# Refining a nanobody against an IS110 family transposase

A phenylalanine is the only aromatic residue at this site on an IS110 family transposase from Hyphomicrobiales, where helices and strands meet glycine-rich loops. All structures and binding effects described here come from computer models and their evaluation, not from measurement.

Target sequence, possibly a single domain: MHQDTIGADISKDHIDLHRLPGGERLRIPNDRKGFVAILKWIGGLPIDRIVYEPTGAYHKAFERFMIAQGLPVGVTPPSTDA

Starting nanobody: QVQLVESGGGLVQAGGSLRLSCAVSGRTSNINTMGWFRQAPGKEREFVATIYVGIGLALYADSVKGRFTISRDTAKNMVFLQMNSLKIEDTALYYCAVRELKPISGSGGREATDYWGQGTQVTVSS

Predicted structure:
Amino acid sequence: MHQDTIGADISKDHIDLHRLPGGERLRIPNDRKGFVAILKWIGGLPIDRIVYEPTGAYHKAFERFMIAQGLPVGVTPPSTDA
Amino acid sequence: QVQLVESGGGLVQAGGSLRLSCAVSGRTSNINTMGWFRQAPGKEREFVATIYVGIGLALYADSVKGRFTISRDTAKNMVFLQMNSLKIEDTALYYCAVRELKPISGSGGREATDYWGQGTQVTVSS
């Protein structure tokens, strides 16, 4: 069973996604149309998790949507060392 | 803890129809995604259809759009795949799969576990 990790760089108007280990990338609008596009891009099961760094409030709609769909979302620590 | 049993496969002529069923049992309260995948001999397993329970969104592989429909019966914990206008290239072993998503220790993180059925064979003849 392949297990991919998707990293998301979330900004006000866009979300930049990258999928590992394959290296595929996608940029979507930060709105419901973009969130649906992520679901199509993933292609259903299986995905290990979607990780992102929290940046202000711009991630909240994305997080709510993904959690509601049962996608395994989590936050990464800030880019600075703990 | 989650068991999946597919049924409804078989031999059918091209242009015909089949309905696959998947009975989901065990701990089902945290299942948020259900789907169908298929694998033809010598090929990698491919996505067919997924339903996202929270918003009722159904997504399909391009190769099956307009011909296949995923649906569910929440009361019976079943998921279905209605396959119409079948083609020879739809011949494959069809797998039901679900994703269970559970909170980790009350943190913001989630732990995903995928469960798969043993598959049901669909063979389309000319």

Numbering runs sequentially along each chain, not by an antibody scheme. Substitutions are always in the nanobody, and each round was compared with the best design so far.

## Round 1: Arg99→Gln + Arg110→Tyr

Both arginines sat in CDR3 of a starting design that could not be placed reliably on the target. Predicted binding was stronger, and both substitutions were kept.

Gln99 rested on target Pro46. Tyr110 packed against target Ile67 and Pro72, with backbone hydrogen bonds to target Arg49 and Val73. Shedding positive charge may have suited this largely nonpolar patch.

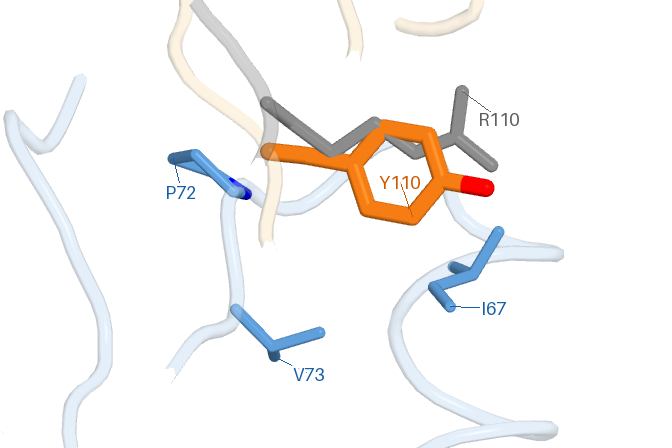
Arg110→Tyr beside target Ile67, Pro72 and Val73, with the old side chain gray, the new one orange and target residues blue. Each close-up shows one of several predicted models, with close polar atoms joined by dashes; only those that persist from model to model count as bonds in the text.

## Round 2: Leu57→His + Tyr110→Ser

Leu57 in CDR2 touched target Leu39, while Tyr110 covered target Ile67 and Pro72. The pair was predicted to destabilize the complex and was dropped.

No reliable pose emerged. Both substitutions traded nonpolar surface for polarity, so either could have been responsible.

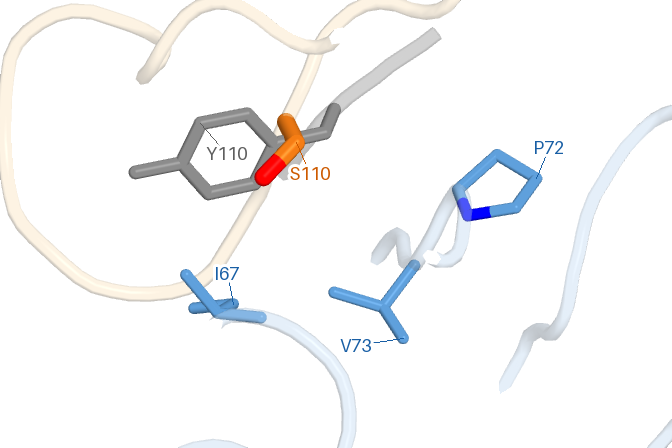
Tyr110→Ser with target Ile67, Pro72 and Val73.

## Round 3: Gly54→Tyr + Tyr110→Arg

The backbone of Gly54 in CDR2 hydrogen-bonded to target Gln69, and Tyr110 lay along the strand carrying target Val73. Predicted binding was weaker, so neither change stayed.

The placement became uncertain. A ring may have crowded position 54, or arginine may have matched the nonpolar patch poorly.

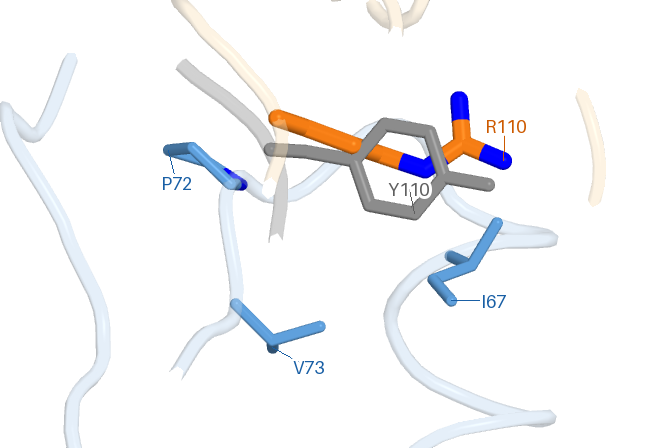
Tyr110→Arg, overlaid on the earlier pose, near target Ile67, Pro72 and Val73.

## Round 4: Gly54→Leu + Tyr110→His

These substitutions replaced the same partners of target Gln69 and of target Ile67 and Pro72. They were expected to hurt and were discarded.

The model found no convincing arrangement. Histidine's smaller, more polar ring may not have replaced tyrosine's, though leucine's bulk could equally explain this.

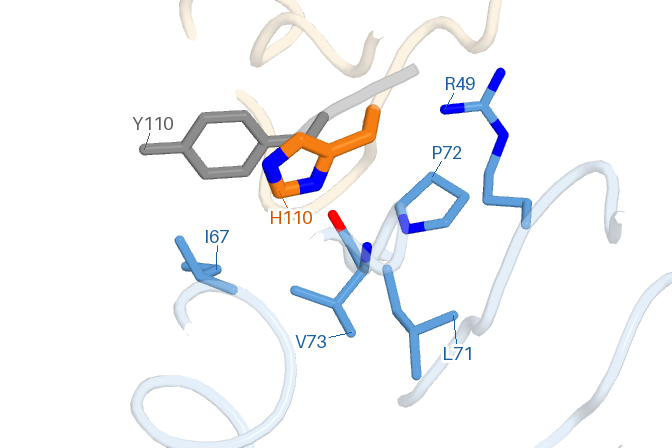
Tyr110→His, overlaid on the earlier pose, among target Arg49, Ile67, Leu71, Pro72 and Val73.

## Round 5: Thr33→Val + Tyr52→Phe

Thr33 in CDR1 hydrogen-bonded to the backbone of target Gln69, and Tyr52 in CDR2 touched target Leu39 and Gln69. Predicted binding was essentially unchanged, and the pair was not adopted.

Val33 met target Leu45, while Phe52 retained only target Leu39. New nonpolar packing perhaps offset the lost contacts.

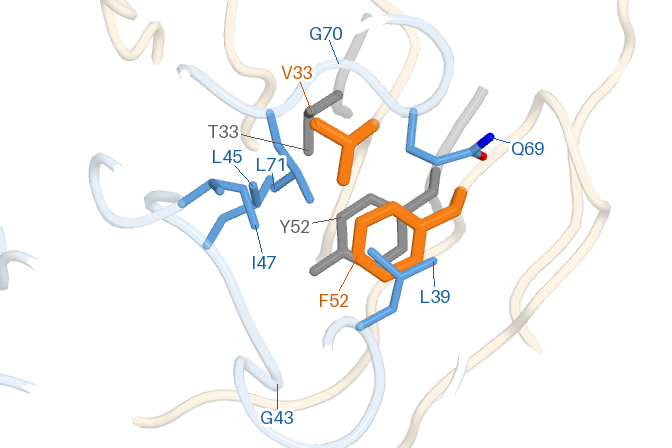
Thr33→Val + Tyr52→Phe near target Leu39, Leu45 and Gln69.

## Round 6: Val53→Trp + Gly54→Ala + Gln99→Arg

Val53 in CDR2 had no lasting contact, Gly54 bonded to target Gln69, and Gln99 touched target Pro46. The trio was predicted to destabilize the complex and was set aside.

Without a dependable pose, the cause stayed unclear. Tryptophan's bulk and the restored charge were both candidates.

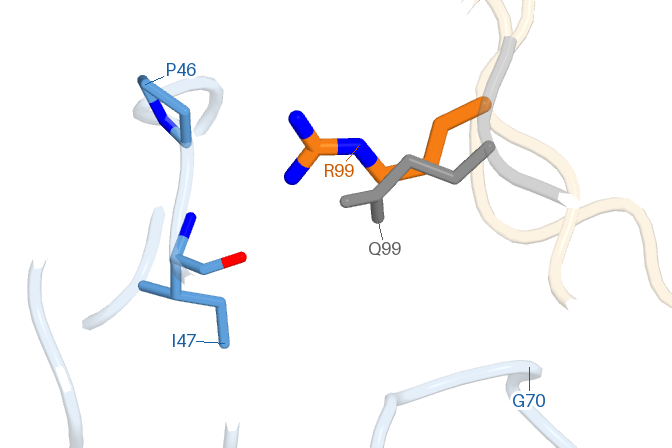
Gln99→Arg near target Pro46, Ile47 and Gly70.

## Round 7: Ile55→Ser

Ile55 in CDR2 nestled against target Leu39, Phe65 and Gln69, its backbone also bonding to that glutamine. Predicted binding weakened, and isoleucine stayed.

The variant had no well-defined pose. This lone substitution suggested that position 55 needed more nonpolar bulk than serine offered.

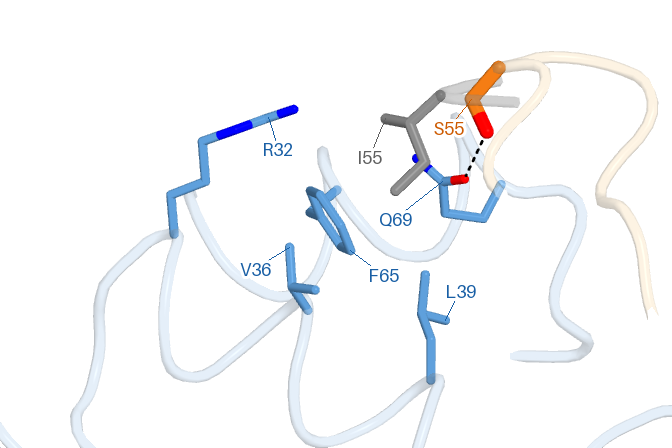
Ile55→Ser facing target Leu39, Phe65 and Gln69.

## Round 8: Ile104→Tyr + Glu111→Ile

In CDR3, Ile104 grazed target Arg49 and Glu111 grazed target Pro72. The substitutions were expected to hurt and were left behind.

The nanobody could no longer be placed confidently, which such marginal contacts did not explain.

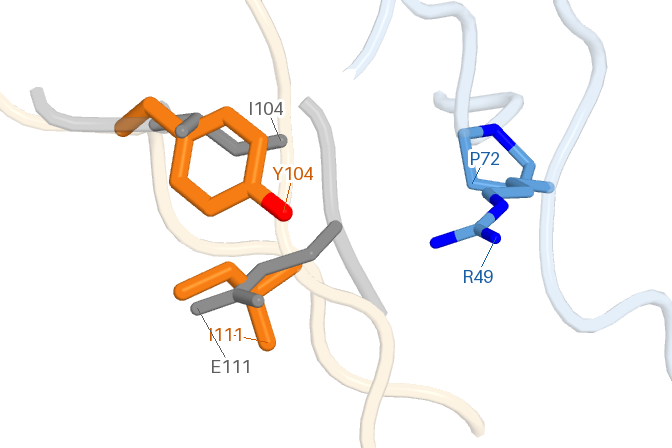
Ile104→Tyr + Glu111→Ile near target Arg49 and Pro72.

## Round 9: Tyr52→Trp

Tyr52 lay against target Leu39 and Gln69. Tryptophan was predicted to destabilize the complex, so tyrosine remained.

No trustworthy pose resulted. Since phenylalanine had been tolerated in round 5, the space probably accommodated one ring better than two fused rings.

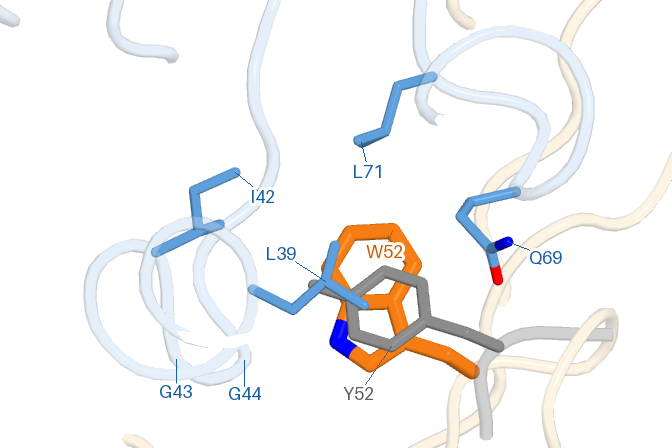
Tyr52→Trp among target Leu39, Gly43, Gly44 and Gln69.

## Round 10: Asn32→Lys

Asn32 in CDR1 touched target Gly70. Lysine was predicted to stabilize the complex and was carried forward.

Lys32 reached target Gln69 as well, and nanobody Leu101 gained target Ile67, although nanobody Ile55 lost target Leu39. With no salt bridge evident, the longer side chain was the likelier explanation.

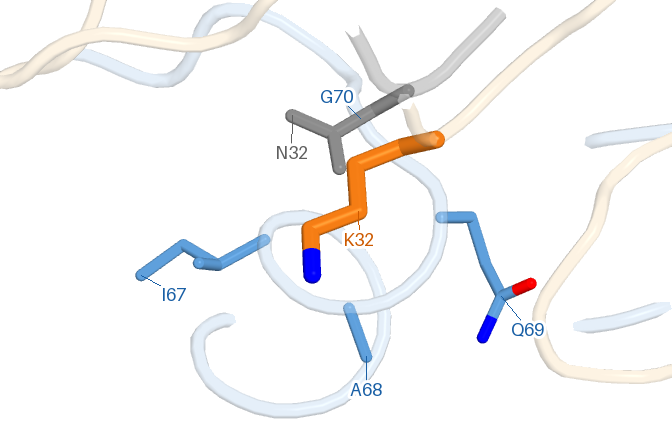
Asn32→Lys beside target Gln69 and Gly70.

## Round 11: Ser107→Thr + Glu111→Arg

Ser107 in CDR3 made no persistent contact, and Glu111 only brushed target Pro72. The pair was expected to help and joined the best design so far.

Thr107 and Arg111 were just as loosely engaged, so the contacts left the gain unexplained.

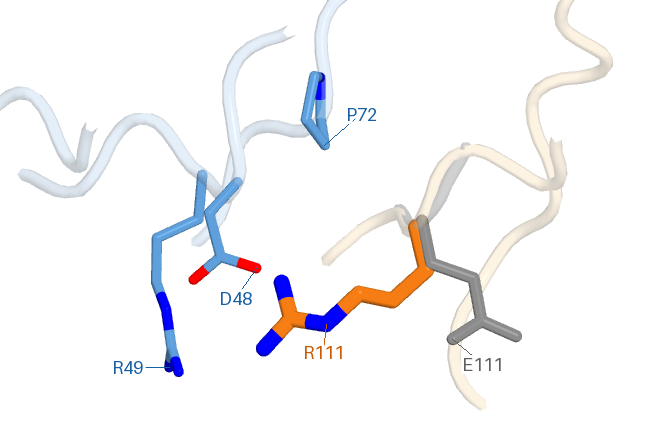
Glu111→Arg near target Asp48, Arg49 and Pro72.

## Round 12: Gly54→Ala + Glu100→Thr + Pro103→Tyr

Gly54 by now only skimmed target Gln69, while Glu100 and Pro103 in CDR3 had no regular partners. Predicted binding was stronger, and all three substitutions were retained.

Ala54 lightly touched target Ala68 and Gln69, and the other two remained unengaged. Elsewhere, nanobody Gln99 hydrogen-bonded to the backbone of target Gly70, and nanobody Gly108 paired backbones with target Val75, though nanobody Thr50 lost target Gly44. The loops may have resettled. Ala54 had also appeared in round 6, so its company or background evidently mattered.

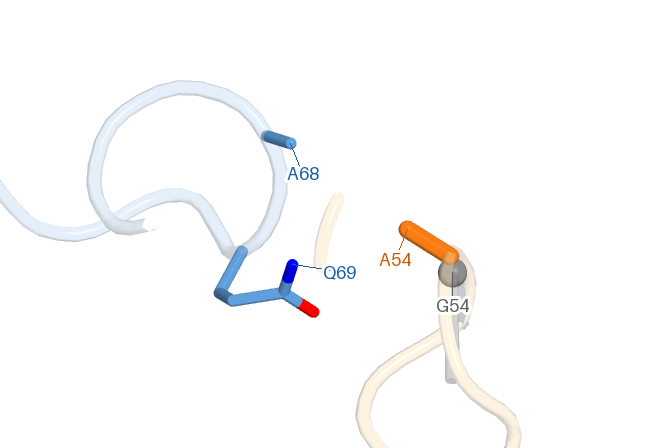
Gly54→Ala beside target Ala68 and Gln69.

## Round 13: Lys32→Ser + Gln99→His

Lys32 packed against target Gln69 and Gly70, and Gln99 bonded to that glycine's backbone. Predicted binding was far weaker, and the pair was rejected.

Ser32 scarcely reached its former partners, His99 merely grazed target Pro46, and nanobody Tyr52 lost target Gln69. Both changes probably loosened the hold around target Gly70.

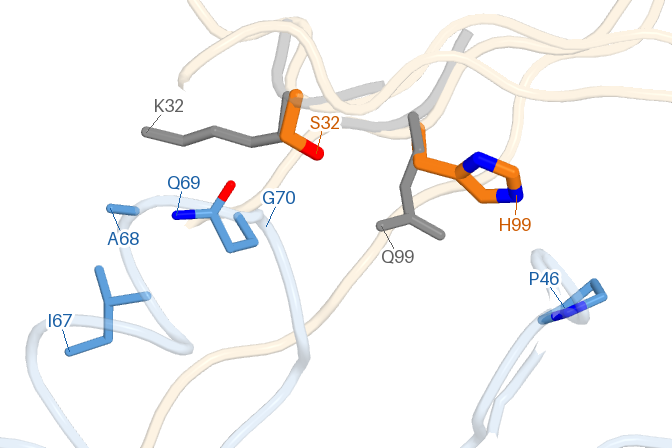
Lys32→Ser + Gln99→His near target Pro46, Gln69 and Gly70.

## Round 14: Ala54→Asn + Leu101→Val

Ala54 brushed target Ala68 and Gln69, while Leu101 in CDR3 contacted target Ile67, Gly70, Leu71 and Pro72. The pair was predicted to destabilize the complex greatly and was dropped.

Asn54 gained a hydrogen bond to the backbone of target Ala68, but Val101 kept only target Gly70. Valine was probably too short, and the new bond did not appear to compensate.

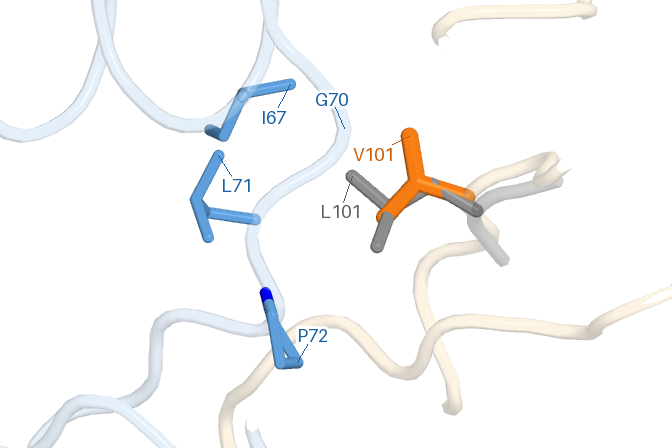
Leu101→Val against target Ile67, Gly70, Leu71 and Pro72.

## Round 15: Lys32→Ser + Tyr52→Phe + Tyr110→Ser

Lys32 touched target Gln69 and Gly70, Tyr52 target Leu39 and Gln69, and Tyr110 target Ile67 and Val73. The combination was expected to hurt badly and was not kept.

No credible pose remained. The serines were the likelier causes, as each had appeared in an earlier setback.

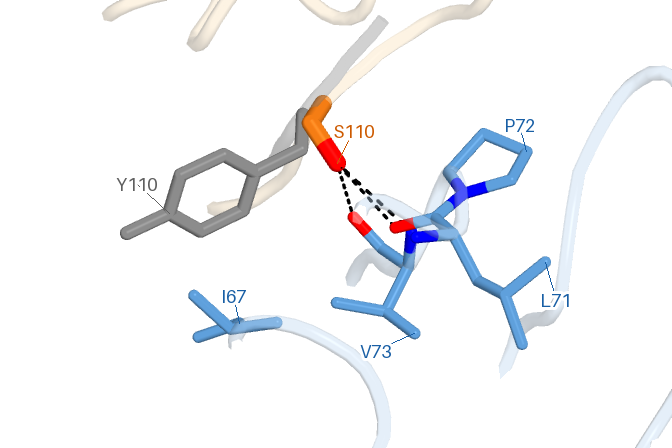
Tyr110→Ser with target Ile67, Leu71, Pro72 and Val73.

## Round 16: Leu59→Asn + Gly108→His

Leu59 in CDR2 leaned on target Lys40 and Gly43, and Gly108 in CDR3 paired backbones with target Val75. Predicted binding fell, so both original residues stayed.

His108 preserved the pairing. Asn59 bonded to the backbones of target Leu39 and Gly43, and nanobody Arg111 formed a salt bridge with target Asp48. However, position 59 lost target Lys40, framework Phe47 lost target Leu45, and nanobody Gln99 lost its hydrogen bond. Those losses apparently outweighed the polar gains.

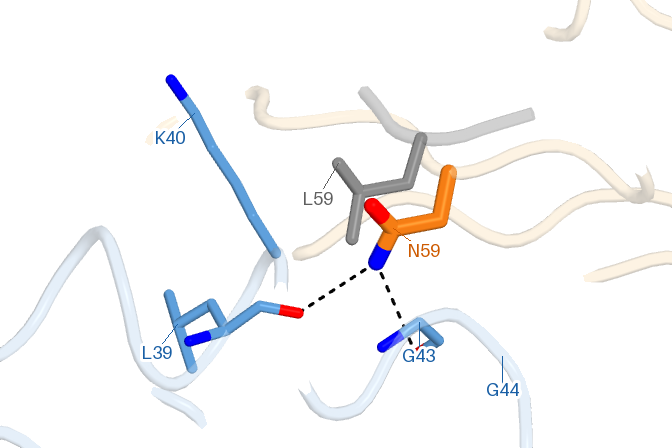
Leu59→Asn near target Leu39, Lys40, Gly43 and Gly44.

## Round 17: Met34→Ala + Thr113→Ile

Neither Met34 in CDR1 nor Thr113 in CDR3 consistently touched the target. The pair was predicted to stabilize the complex and was adopted.

The replacements stayed out of contact too. Framework Phe37 gained target Met1, and nanobody Thr50 and Leu59 gained target Gly44, while nanobody Lys32 lost target Gln69. The benefit was presumably indirect, through the nanobody's shape.

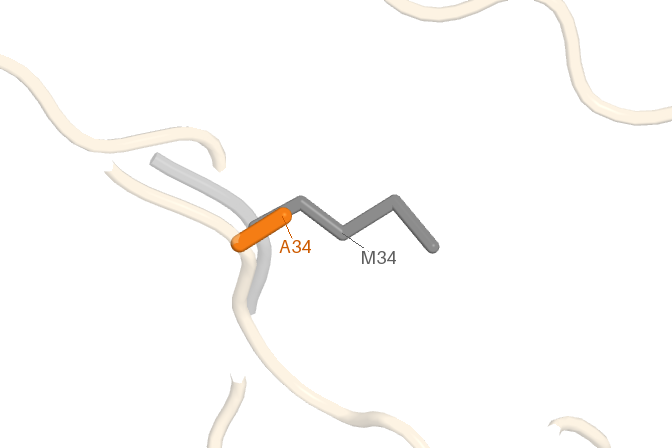
Met34→Ala, with no target residue close enough to draw.

## Round 18: Ser105→Pro + Asp114→Tyr

In CDR3, Ser105 had no steady partner and Asp114 barely reached target Gln3. Predicted binding strengthened, and both substitutions were carried forward.

Tyr114 settled on target Pro46, nanobody Tyr52 gained target Gly44, and nanobody Ala112 met target Pro72, while nanobody Arg111 stopped packing against target Arg49. Aromatic rings often pack well against proline, though the noncontacting Pro105 may also have contributed by stiffening the loop.

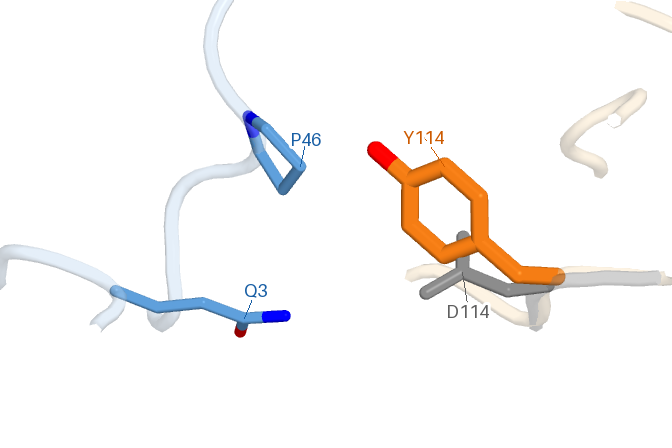
Asp114→Tyr near target Gln3 and Pro46.

## Round 19: Ile55→Asn + Leu59→Ile

Ile55 touched target Gln69, and Leu59 spanned target Lys40, Gly43 and Gly44. The pair was expected to hurt and was discarded.

Asn55 made only glancing contacts, and both Ile59 and nanobody Tyr52 lost target Gly44. Polarity at 55 or altered branching at 59 may have loosened the fit.

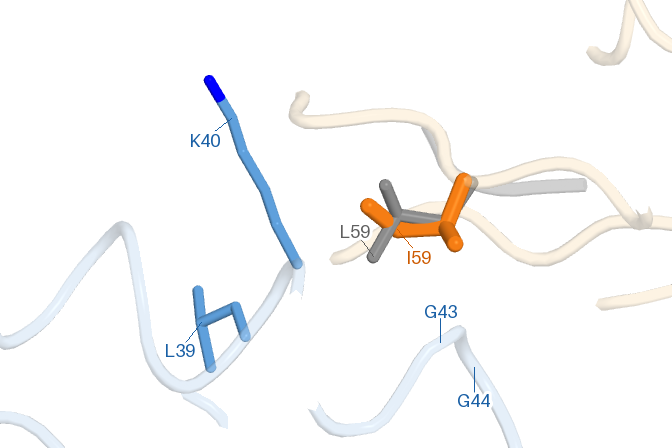
Leu59→Ile beside target Leu39, Lys40, Gly43 and Gly44.

## What the target wants

Round 18 gave the best design overall, with a confidently modelled interface and far stronger predicted binding than the start.

Final nanobody: QVQLVESGGGLVQAGGSLRLSCAVSGRTSNIKTAGWFRQAPGKEREFVATIYVAIGLALYADSVKGRFTISRDTAKNMVFLQMNSLKIEDTALYYCAVQTLKYIPGTGGYRAIYYWGQGTQVTVSS

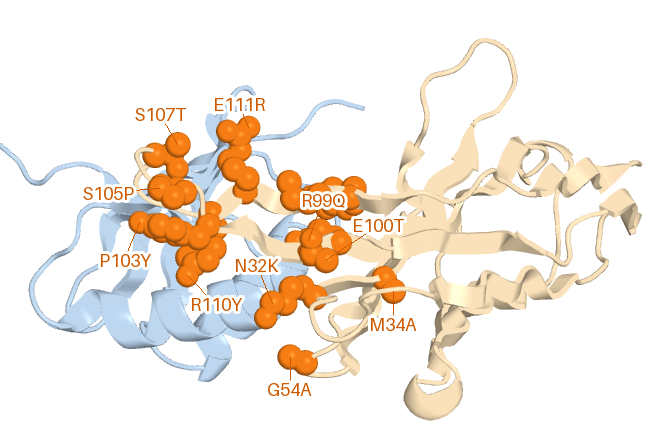
The final complex, with the target pale blue, the nanobody pale orange and side chains that differ from the start as orange spheres.

The predictions favored broad nonpolar packing secured by bonds to the target's backbone. In CDR3, they favored leucine at 101 and tyrosine at 110 against target Ile67, tyrosine at 114 on target Pro46, and glutamine at 99 bonding to target Gly70, with a long CDR1 lysine at 32 nearby. The backbones of nanobody residues 108 and 110 paired with target Val75 and Val73.

In CDR2, they favored a single aromatic ring at 52, a small residue at 54, isoleucine at 55 and leucines at 57 and 59, together covering target Leu39 to Gly44 and Gln69. Framework Phe37 and Phe47 extended the packing to target Met1, Leu45 and Pro46.

The predictions argued against serine at 55, tryptophan at 52 and, less directly, shorter or more polar residues at 32, 101 and 110. Extra hydrogen bonds did not appear to repay lost packing.